Target: a DUF1330 domain-containing protein from Candidatus Pelagibacter sp., in sequence: MTKGYMVADLHVRDKEGLEKFRKMAKPILEEYGGKALVRTPNAEAREGKKTGVVVVIEFESMDQARKCYELEAYQVAKAVRDKACDTDLFLAEGV
Starting binder, a nanobody numbered sequentially along the chain shown: QVQLQESGGGLVQPGGSLRLSCAASGTISRGNYMGWYRQAPGKERELVASILGDTIPTYAESVEGRFTISRDNVKNTLYLQMNSLKPEDTAMYYCRDLFSESWGQGTQVTVSS

In silico complex, binder last:
């Protein structure tokens, strides 16, 4: 069974809005078994474009990652995040 | 599984107030994340307000400053205080557990002179 990953790069415009999103998202991620493996504003840029806050959340499966993302509660939290951040987010299956 | 029953709707003049109630029975999702939605005729349901537990509310821009969402955890009841009502607030109002895909029957709010 391969894991699922939520991977994001958040370019923050409003730190208070991001904190509100984090509080809203925490119980949602926990309900779907999401584990934060990375959450740092200090990623070391070696190649490519400048990074913001780098986030990696591990789920037991890609299906769990999809269900979490598609949940209405997550989408409500996402709207708060999108006002606060420019976000690149994708779901990826692990090896 | 949670069962939700909305009440408190009615006919009110512009500028008036109503307080909607949503009685919850059964098990609320562990996130304890509730919201009010509304649907006007010919439109899609839209989120009006949400609250995580009893402390972190969100509001649609069209209602911010006029509506207040709150929750009584002892009575397991969600509220929407609606002040300064406008004709465009006319809709069927639904409460929802945001971890759920189920909808109740709703309560009608009609704002007209």
């Amino acid at each position: 069974m391969t894991k699922g990953y939520m991977v994001a790069d958040l370019h923050v415009r409003d730190k208070e809005g991001l904190e509100k999103f984090r509080k809203m998202a925490k119980p949602i991620l926990e309900e779907y078994g999401g584990k934060a493996l990375v959450r740092t504003p200090n990623a070391e840029a070696r190649e490519g474009k400048k990074t913001g806050v780098v986030v990696v959340i591990e789920f037991e499966s890609m299906d769990q990652a999809r269900k979490c993302y598609e949940l209405e509660a997550y989408q409500v939290a996402k709207a708060v995040r999108d006002k606060a951040c420019d976000t690149d987010l994708f779901l990826a299956e692990g090896v | 599984q949670v069962q939700l029953q909305e009440s408190g709707g009615g006919l009110v003049q512009p500028g008036g107030s109503l307080r909607l109630s949503c009685a919850a029975s059964g098990t609320i999702s562990r996130g304890n994340y509730m919201g009010w939605y509304r649907q006007a005729p010919g439109k899609e349901r839209e989120l009006v307000a949400s609250i995580l537990g009893d402390t972190i509310p969100t509001y649609a821009e069209s209602v911010e400053g006029r509506f207040t969402i709150s929750r009584d955890n002892v009575k397991n009841t969600l509220y929407l205080q609606m002040n300064s009502l406008k004709p465009e607030d006319t809709a069927m109002y639904y409460c929802r557990d945001l971890f759920s895909e189920s909808w109740g029957q709703g309560t009608q709010v009609t704002v007209s002179s």
Every structure and every effect on binding described here comes from a model's predictions of the complex; nothing was measured.

The first variant carries three substitutions: p.Leu52Phe and p.Pro57Lys in CDR2, and p.Leu98Val in CDR3. In the starting design, which is the first incumbent, Leu52 rests against the target's Pro27. Pro57 hydrogen-bonds through its backbone to the target's Lys20. Leu98 lies against the target's Ala73 and shares a backbone-to-backbone hydrogen bond with it. Predicted affinity for the target: worsened. The incumbent stays. Phe52 still meets Pro27, but Lys57 makes no lasting contact and Val98 only grazes the target's Leu71. Nearby, the binder's Tyr33 trades the target's Met24 and Ala73 for Pro27, and Tyr37 loses its hydrogen bond to the target's Glu72, while Leu47 gains contact there. Lys57 may be repelled by the like charge of Lys20, but with three changes made together no single one can be blamed.

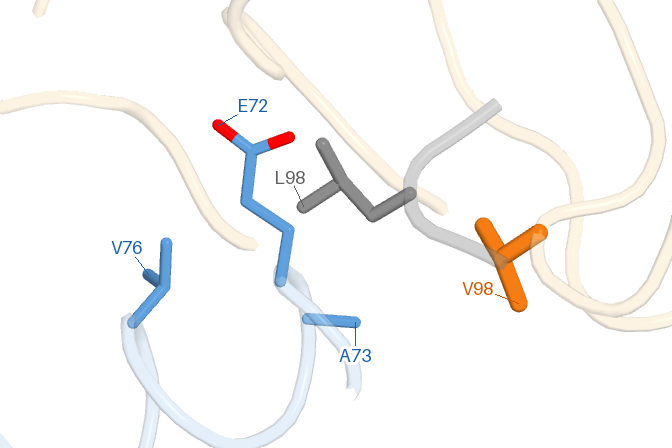
Close-up of p.Leu98Val near the target's Glu72, Ala73 and Val76, with the old side chain in gray, the new one in orange and the target's residues in blue. Each close-up shows one of several predicted models, with close polar atoms joined by dashes; the text goes by what most predictions agree on, which may be fewer bonds.

The next variant isolates position 98 with p.Leu98Ile. The incumbent's Leu98 has the same role as before: side-chain contact with the target's Ala73, plus the backbone pairing. The p.Leu98Ile variant is predicted to bind the target far less tightly than the incumbent, which is retained. The model doesn't settle on a trustworthy placement for Ile98, so its contacts can't be read. Leucine and isoleucine are equally greasy and equal in size, so the likely issue is shape: isoleucine branches closer to the backbone.

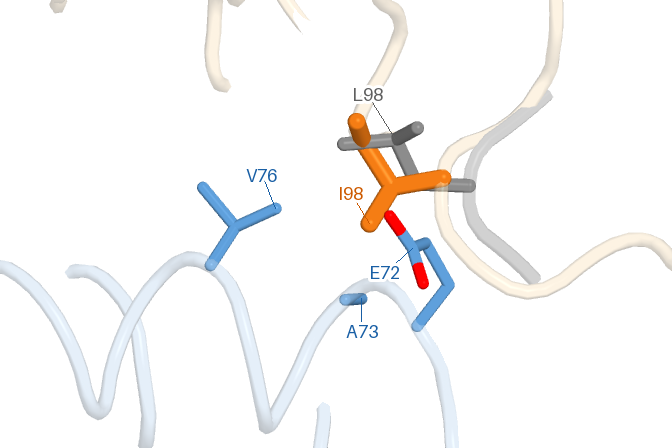
p.Leu98Ile laid onto the earlier design's pose, with the target's Glu72, Ala73 and Val76 drawn.

Now CDR1, with p.Gly31Glu. Gly31 sits at the edge of the interface and only just reaches the target's Pro27. Assessed by prediction, the variant performs about like the incumbent, so the incumbent is kept. The binder's new Glu31 rests against Pro27, and the binder's Arg96 gains a salt bridge with the target's Glu72. These extra contacts bring no predicted benefit, and the contact list doesn't say why.

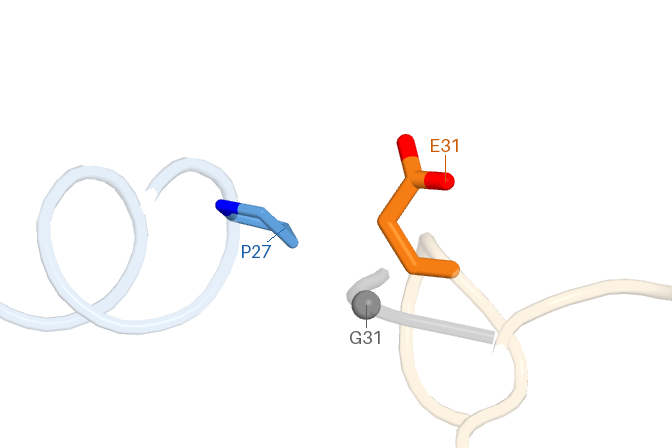
Close-up of p.Gly31Glu beside the target's Pro27.

Back in CDR2, the substitution is p.Thr58Ile. Thr58 lies against the target's Met24. Predicted engagement of the target by this variant wanes, and the incumbent carries on. Ile58 has no reliable modelled position, so there are no new contacts to interpret. One plausible reason is bulk, since isoleucine is larger than threonine and may not fit the space.

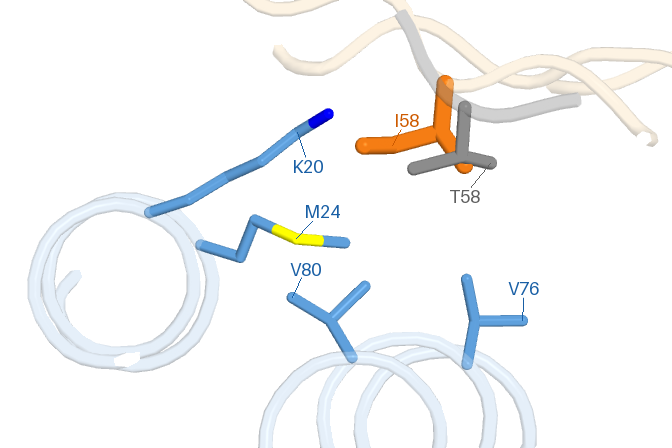
Close-up of p.Thr58Ile with the target's Lys20, Met24, Val76 and Val80.

Two CDR2 substitutions come together next: p.Ile56Leu and p.Thr58Ser. Ile56 spans three target residues, Lys20, Lys23 and Met24, while Thr58 touches Met24. Predicted affinity for the target: worsened. The incumbent is unchanged. Neither new side chain is placed with confidence. Serine lacks threonine's methyl group and so offers less nonpolar surface to Met24, which may contribute, but this pair alone can't separate the two effects.

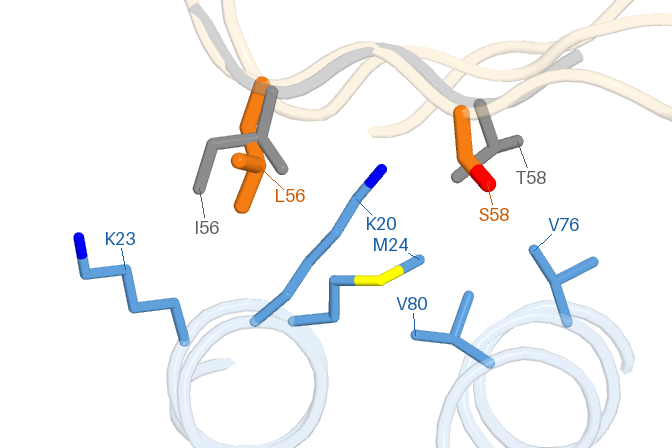
Close-up of p.Ile56Leu and p.Thr58Ser with the target's Lys20, Lys23, Met24, Val76 and Val80.

The substitution p.Ser50Glu tests a small CDR2 residue. Ser50 makes only marginal contact with the target's Val76. The variant is expected to bind the target far less tightly than the incumbent, which therefore remains. The pose of Glu50 is too uncertain to read. Still, a larger, charged side chain replaces a small one close to a nonpolar valine, and that is a reasonable explanation for the loss.

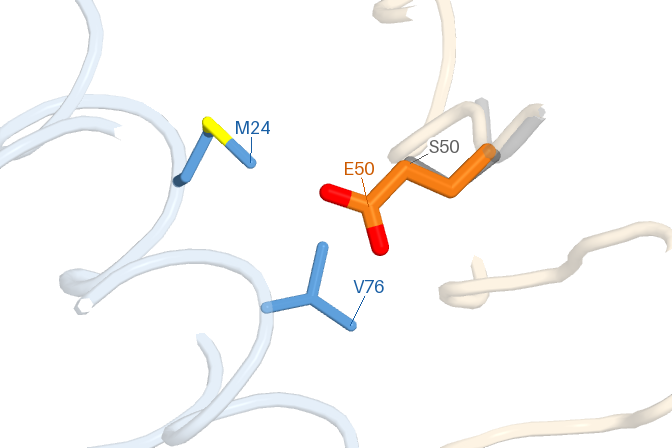
p.Ser50Glu laid onto the earlier design's pose, with the target's Met24 and Val76 drawn.

Three substitutions follow: p.Arg30Asn in CDR1, p.Pro57Ser in CDR2 and p.Leu98Ile in CDR3. Arg30 brushes the target's Glu31, Pro57 offers its backbone hydrogen bond to Lys20, and Leu98 holds Ala73 by side chain and backbone. In the predictions, this binder underperforms the incumbent by a wide margin, and the incumbent stands. None of the three new residues has a dependable modelled position. Since p.Leu98Ile alone is already predicted to cost a great deal, it could account for the result, which leaves the other two unjudged.

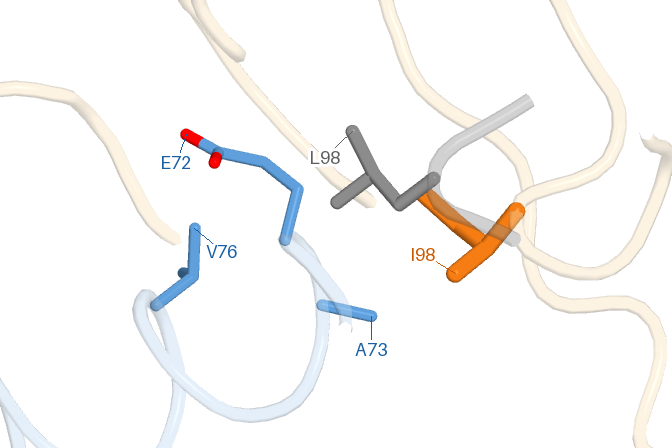
Close-up of p.Leu98Ile with the target's Glu72, Ala73 and Val76.

The next variant pairs p.Tyr33Arg in CDR1 with p.Phe99Leu in CDR3. Tyr33 sits against the target's Met24 and Ala73. Phe99 covers a wider patch of the target: Ile28, Glu31, Leu71 and Ala73. Predicted engagement of the target drops sharply, and the incumbent holds its place. Neither replacement is confidently positioned. Arginine puts a positive charge where an aromatic ring faced nonpolar residues, a likely penalty, but the share owed to Leu99 is unknown.

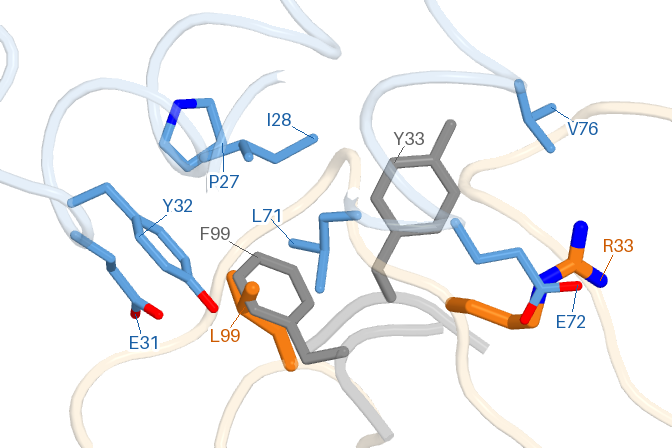
Close-up of p.Tyr33Arg and p.Phe99Leu with the target's Pro27, Ile28, Glu31, Tyr32, Leu71, Glu72 and Val76.

Two CDR2 substitutions are made next, p.Leu52Met and p.Pro57Thr. Leu52 rests on the target's Pro27, and Pro57 makes its backbone hydrogen bond to Lys20. Predicted affinity for the target: improved. This variant becomes the new incumbent. Met52 now touches the target's Met24 as well as Pro27, Thr57 keeps the backbone hydrogen bond to Lys20, and Tyr33 adds contact with the target's Val76. Methionine's longer, flexible side chain probably helps it reach more nonpolar surface, although the contributions of the two changes aren't separated.

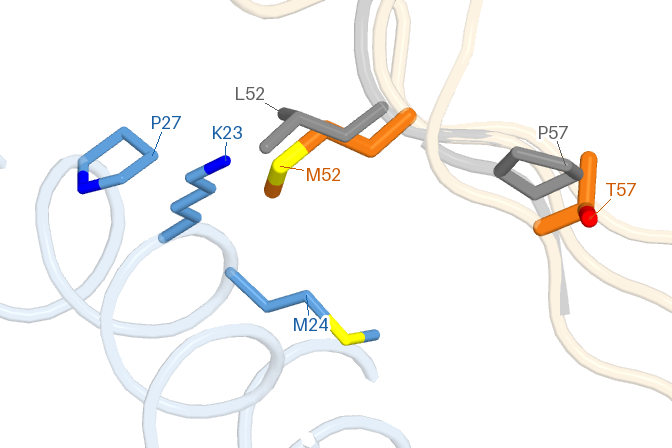
Close-up of p.Leu52Met and p.Pro57Thr with the target's Lys23, Met24 and Pro27.

With Met52 and Thr57 in place, p.Tyr33Arg is tried by itself. Tyr33 now lies against three target residues: Met24, Ala73 and Val76. The p.Tyr33Arg variant is predicted to bind the target far less tightly than the incumbent, which is kept. Arg33 isn't placed reliably. Here the substitution has no partner to share the blame, and the simplest inference is that a charged side chain suits this largely nonpolar spot poorly.

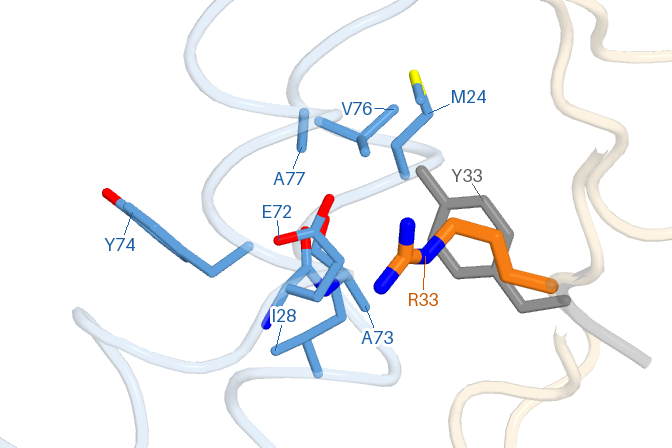
p.Tyr33Arg laid onto the earlier design's pose, with the target's Met24, Ile28, Glu72, Ala73, Tyr74, Val76 and Ala77 drawn.

At the CDR3 tip, the substitution is p.Phe99Met. Phe99 contacts the target's Ile28, Glu31, Leu71 and Ala73. By prediction, the variant outperforms the incumbent and takes over that role. Met99 still meets Glu31, Leu71 and Ala73 but no longer Ile28. A shorter contact list doesn't explain a gain. Perhaps a flexible nonpolar chain settles here more easily than a rigid ring, but that is only a guess.

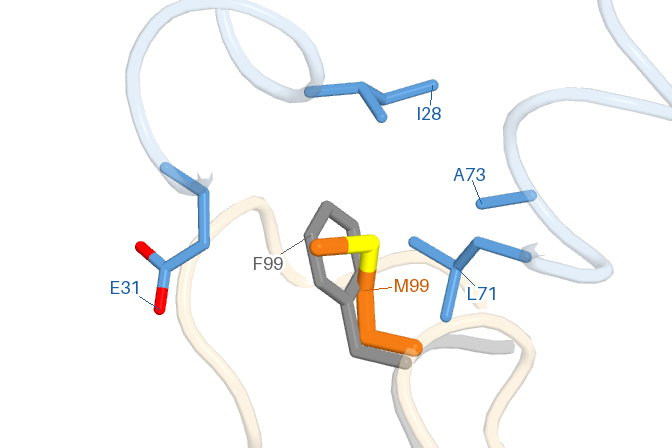
Close-up of p.Phe99Met with the target's Ile28, Glu31, Leu71 and Ala73.

Two arginines change together: p.Arg30Phe in CDR1 and p.Arg96Tyr in CDR3. In the incumbent, Arg30 forms a salt bridge with the target's Glu31, and Arg96 forms one with the target's Glu72 while also lying against it. Predicted engagement of the target falls steeply, so the incumbent stays. Neither aromatic replacement has a trustworthy pose. Neither can carry the positive charge that faced a glutamate, which probably matters, though the variant doesn't show which arginine matters more.

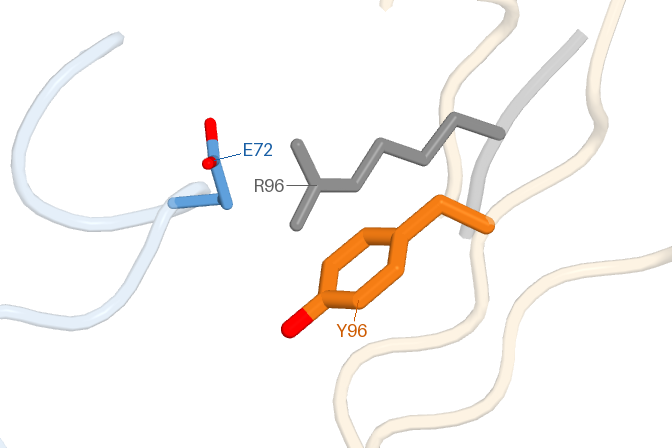
Close-up of p.Arg96Tyr beside the target's Glu72.

Next, p.Ile56Leu is tested without a partner. Ile56 touches the target's Lys20, Lys23 and Met24. Predicted affinity for the target: maintained, near enough. The incumbent is retained. Leu56 contacts only Lys23, yet the predicted cost is negligible. The two side chains are alike in size and greasiness, which may be most of what this position asks for.

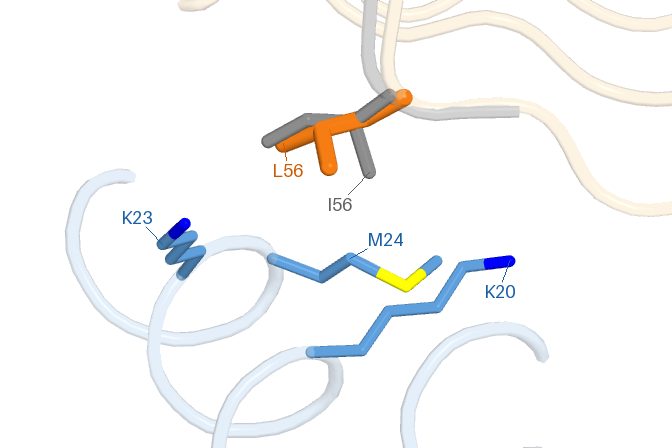
Close-up of p.Ile56Leu with the target's Lys20, Lys23 and Met24.

At position 58, the substitution is p.Thr58Ala. Thr58 still rests against the target's Met24. This variant is expected to bind the target far less tightly than the incumbent, which remains in place. Ala58 no longer reaches Met24 and makes only slight contact with the target's Val80. The likely reason is size: alanine is too short to fill the space threonine occupied.

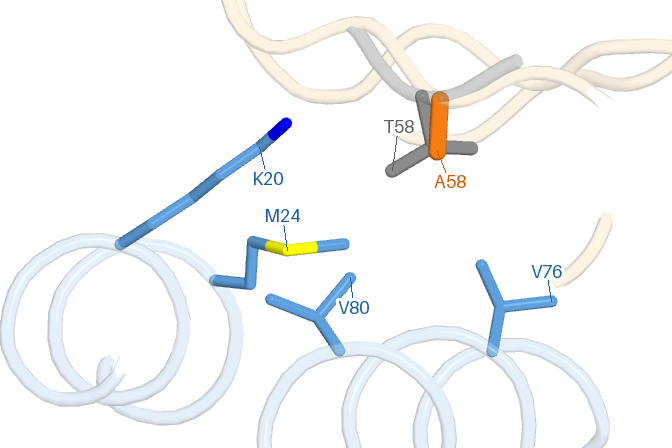
Close-up of p.Thr58Ala with the target's Lys20, Met24, Val76 and Val80.

In CDR1, p.Ile28Gly changes a residue with no lasting contact with the target. In the predictions, the variant outperforms the incumbent and replaces it. Gly28 doesn't touch the target either. The visible change is in CDR3, where the binder's Glu101 now lies against the target's Leu71 and Glu72, and its side chain hydrogen-bonds to the backbone of Glu72. These contacts may underlie the gain, but the model doesn't show how a change at position 28 brings them about.

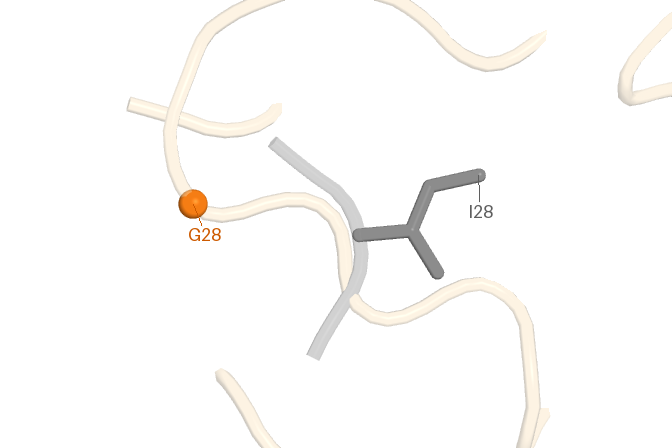
p.Ile28Gly, with the old binder laid onto the new pose and no target residue close enough to be drawn.

Three substitutions come next: p.Ile56Leu and p.Thr58Val in CDR2, and p.Ser100Thr in CDR3. Ile56 covers the target's Lys20, Lys23 and Met24, Thr58 meets Met24, and Ser100 has no steady contact. Predicted engagement of the target persists about unchanged, and the incumbent continues. Leu56 touches Lys23 and Met24, Val58 touches Met24 and Val80, and Thr100 touches nothing steadily. Valine is close to threonine in size, which may be why the swap is tolerated in this company.

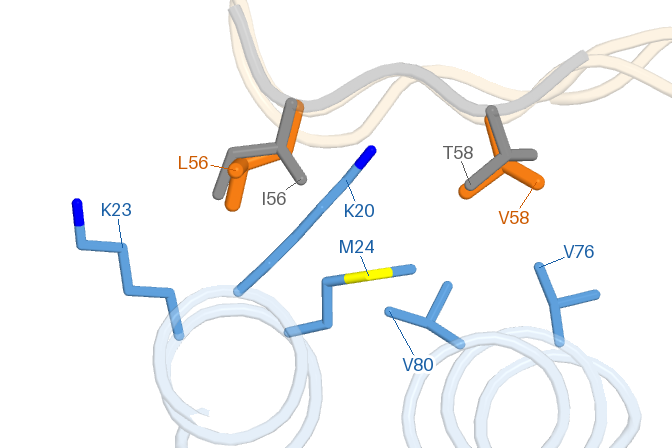
Close-up of p.Ile56Leu and p.Thr58Val with the target's Lys20, Lys23, Met24, Val76 and Val80.

Another trio follows: p.Asn32Leu in CDR1, with p.Asp54Ile and p.Thr58Val in CDR2. Asn32 and Asp54 have no lasting contact with the target, while Thr58 rests against Met24. Predicted affinity for the target: improved. This variant is the new incumbent. Leu32 and Ile54 still don't touch the target, and Val58 now meets Val80. Met52 spreads onto the target's Ala73, Val76 and Ala77, while Thr57 loses its backbone hydrogen bond to Lys20. The added nonpolar contact around Met52 plausibly outweighs that loss, but the gain can't be assigned to any one of the three changes.

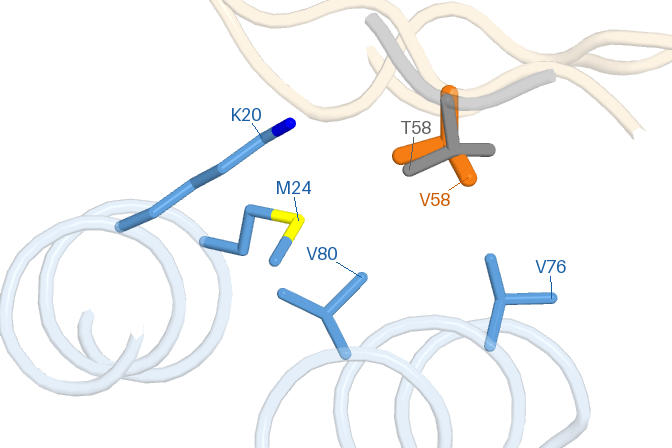
Close-up of p.Thr58Val with the target's Lys20, Met24, Val76 and Val80.

In CDR3, the substitution is p.Glu101Met. Glu101 lies against the target's Leu71 and Glu72, and its side chain hydrogen-bonds to the backbone of Glu72. The variant is predicted to bind the target less tightly than the incumbent, which stays. Met101 keeps both side-chain contacts but can't replace the hydrogen bond, and that is the likeliest reason for the loss.

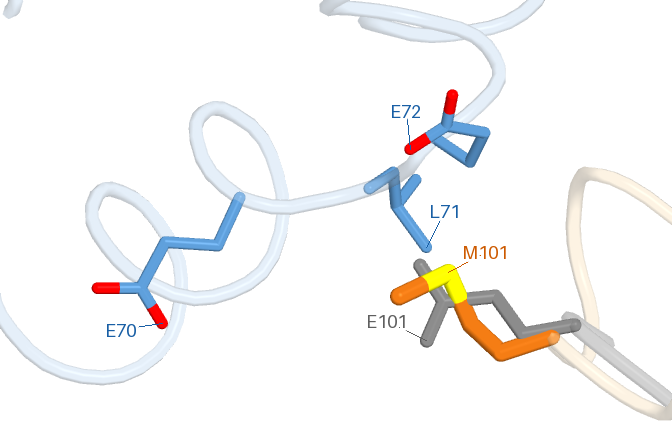
Close-up of p.Glu101Met with the target's Glu70, Leu71 and Glu72.

Position 98 is changed once more, this time with p.Leu98Tyr. Leu98 touches the target's Glu72 and Ala73 and keeps its backbone pairing with Ala73. By prediction, the binder underperforms the incumbent by a large margin, and the incumbent is kept. Tyr98 touches Glu72, Ala73 and also Val76, but the backbone hydrogen bond is gone. Around it, Met52 loses Ala77, Arg96 no longer lies against Glu72, and Glu101 loses its hydrogen bond, though Val58 gains Val76. Tyrosine's bulk probably disturbs its neighbours more than its added contact repays.

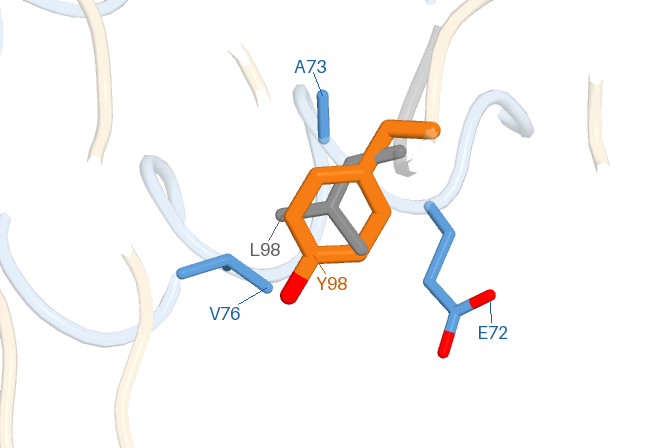
Close-up of p.Leu98Tyr with the target's Glu72, Ala73 and Val76.

The best design overall is therefore the incumbent that entered these last two comparisons. It carries p.Ile28Gly, p.Asn32Leu, p.Leu52Met, p.Asp54Ile, p.Pro57Thr, p.Thr58Val and p.Phe99Met, and it is predicted to bind far better than the starting nanobody: QVQLQESGGGLVQPGGSLRLSCAASGTGSRGLYMGWYRQAPGKERELVASIMGITITVYAESVEGRFTISRDNVKNTLYLQMNSLKPEDTAMYYCRDLMSESWGQGTQVTVSS

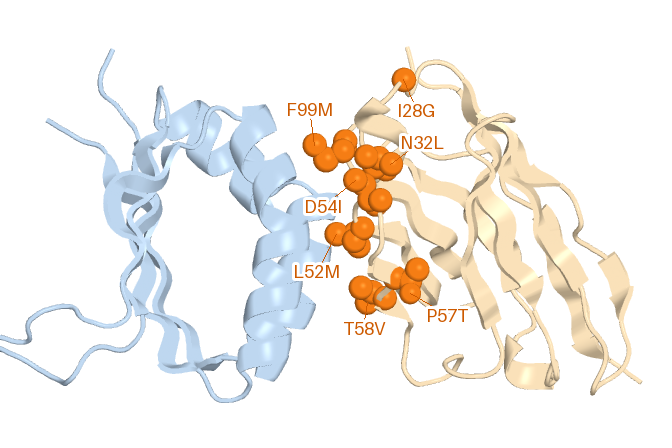
The whole final complex, with the target in pale blue, the binder in pale orange and the side chains that differ from the start shown as orange spheres.

What do the predictions favor in a binder for this target? The surface is a nonpolar patch, including Met24, Pro27, Ala73, Val76 and Val80, bordered by charged residues such as Lys20, Lys23, Glu31 and Glu72. At the binder's position 33 they favor tyrosine and strongly disfavor arginine. Position 98 wants leucine: isoleucine and tyrosine are both heavily penalized, and valine appears only in a losing trio. Position 52 does well with methionine, and so does position 99, although the gain at 52 came with p.Pro57Thr. Position 56 accepts isoleucine or leucine.

Position 58 favors a side chain of about threonine's size. Valine is acceptable in combination, whereas alanine is too small and isoleucine probably too large. Position 50 should stay small and uncharged.

Charge is most useful at the rim. Glu101 earns its place through its hydrogen bond to the backbone of Glu72. Arg30 and Arg96 are best kept opposite the target's glutamates, though they were only lost together. Finally, residues that never touch the target can still matter: p.Ile28Gly helps by itself, while p.Asn32Leu and p.Asp54Ile belong to a winning trio whose credit remains shared.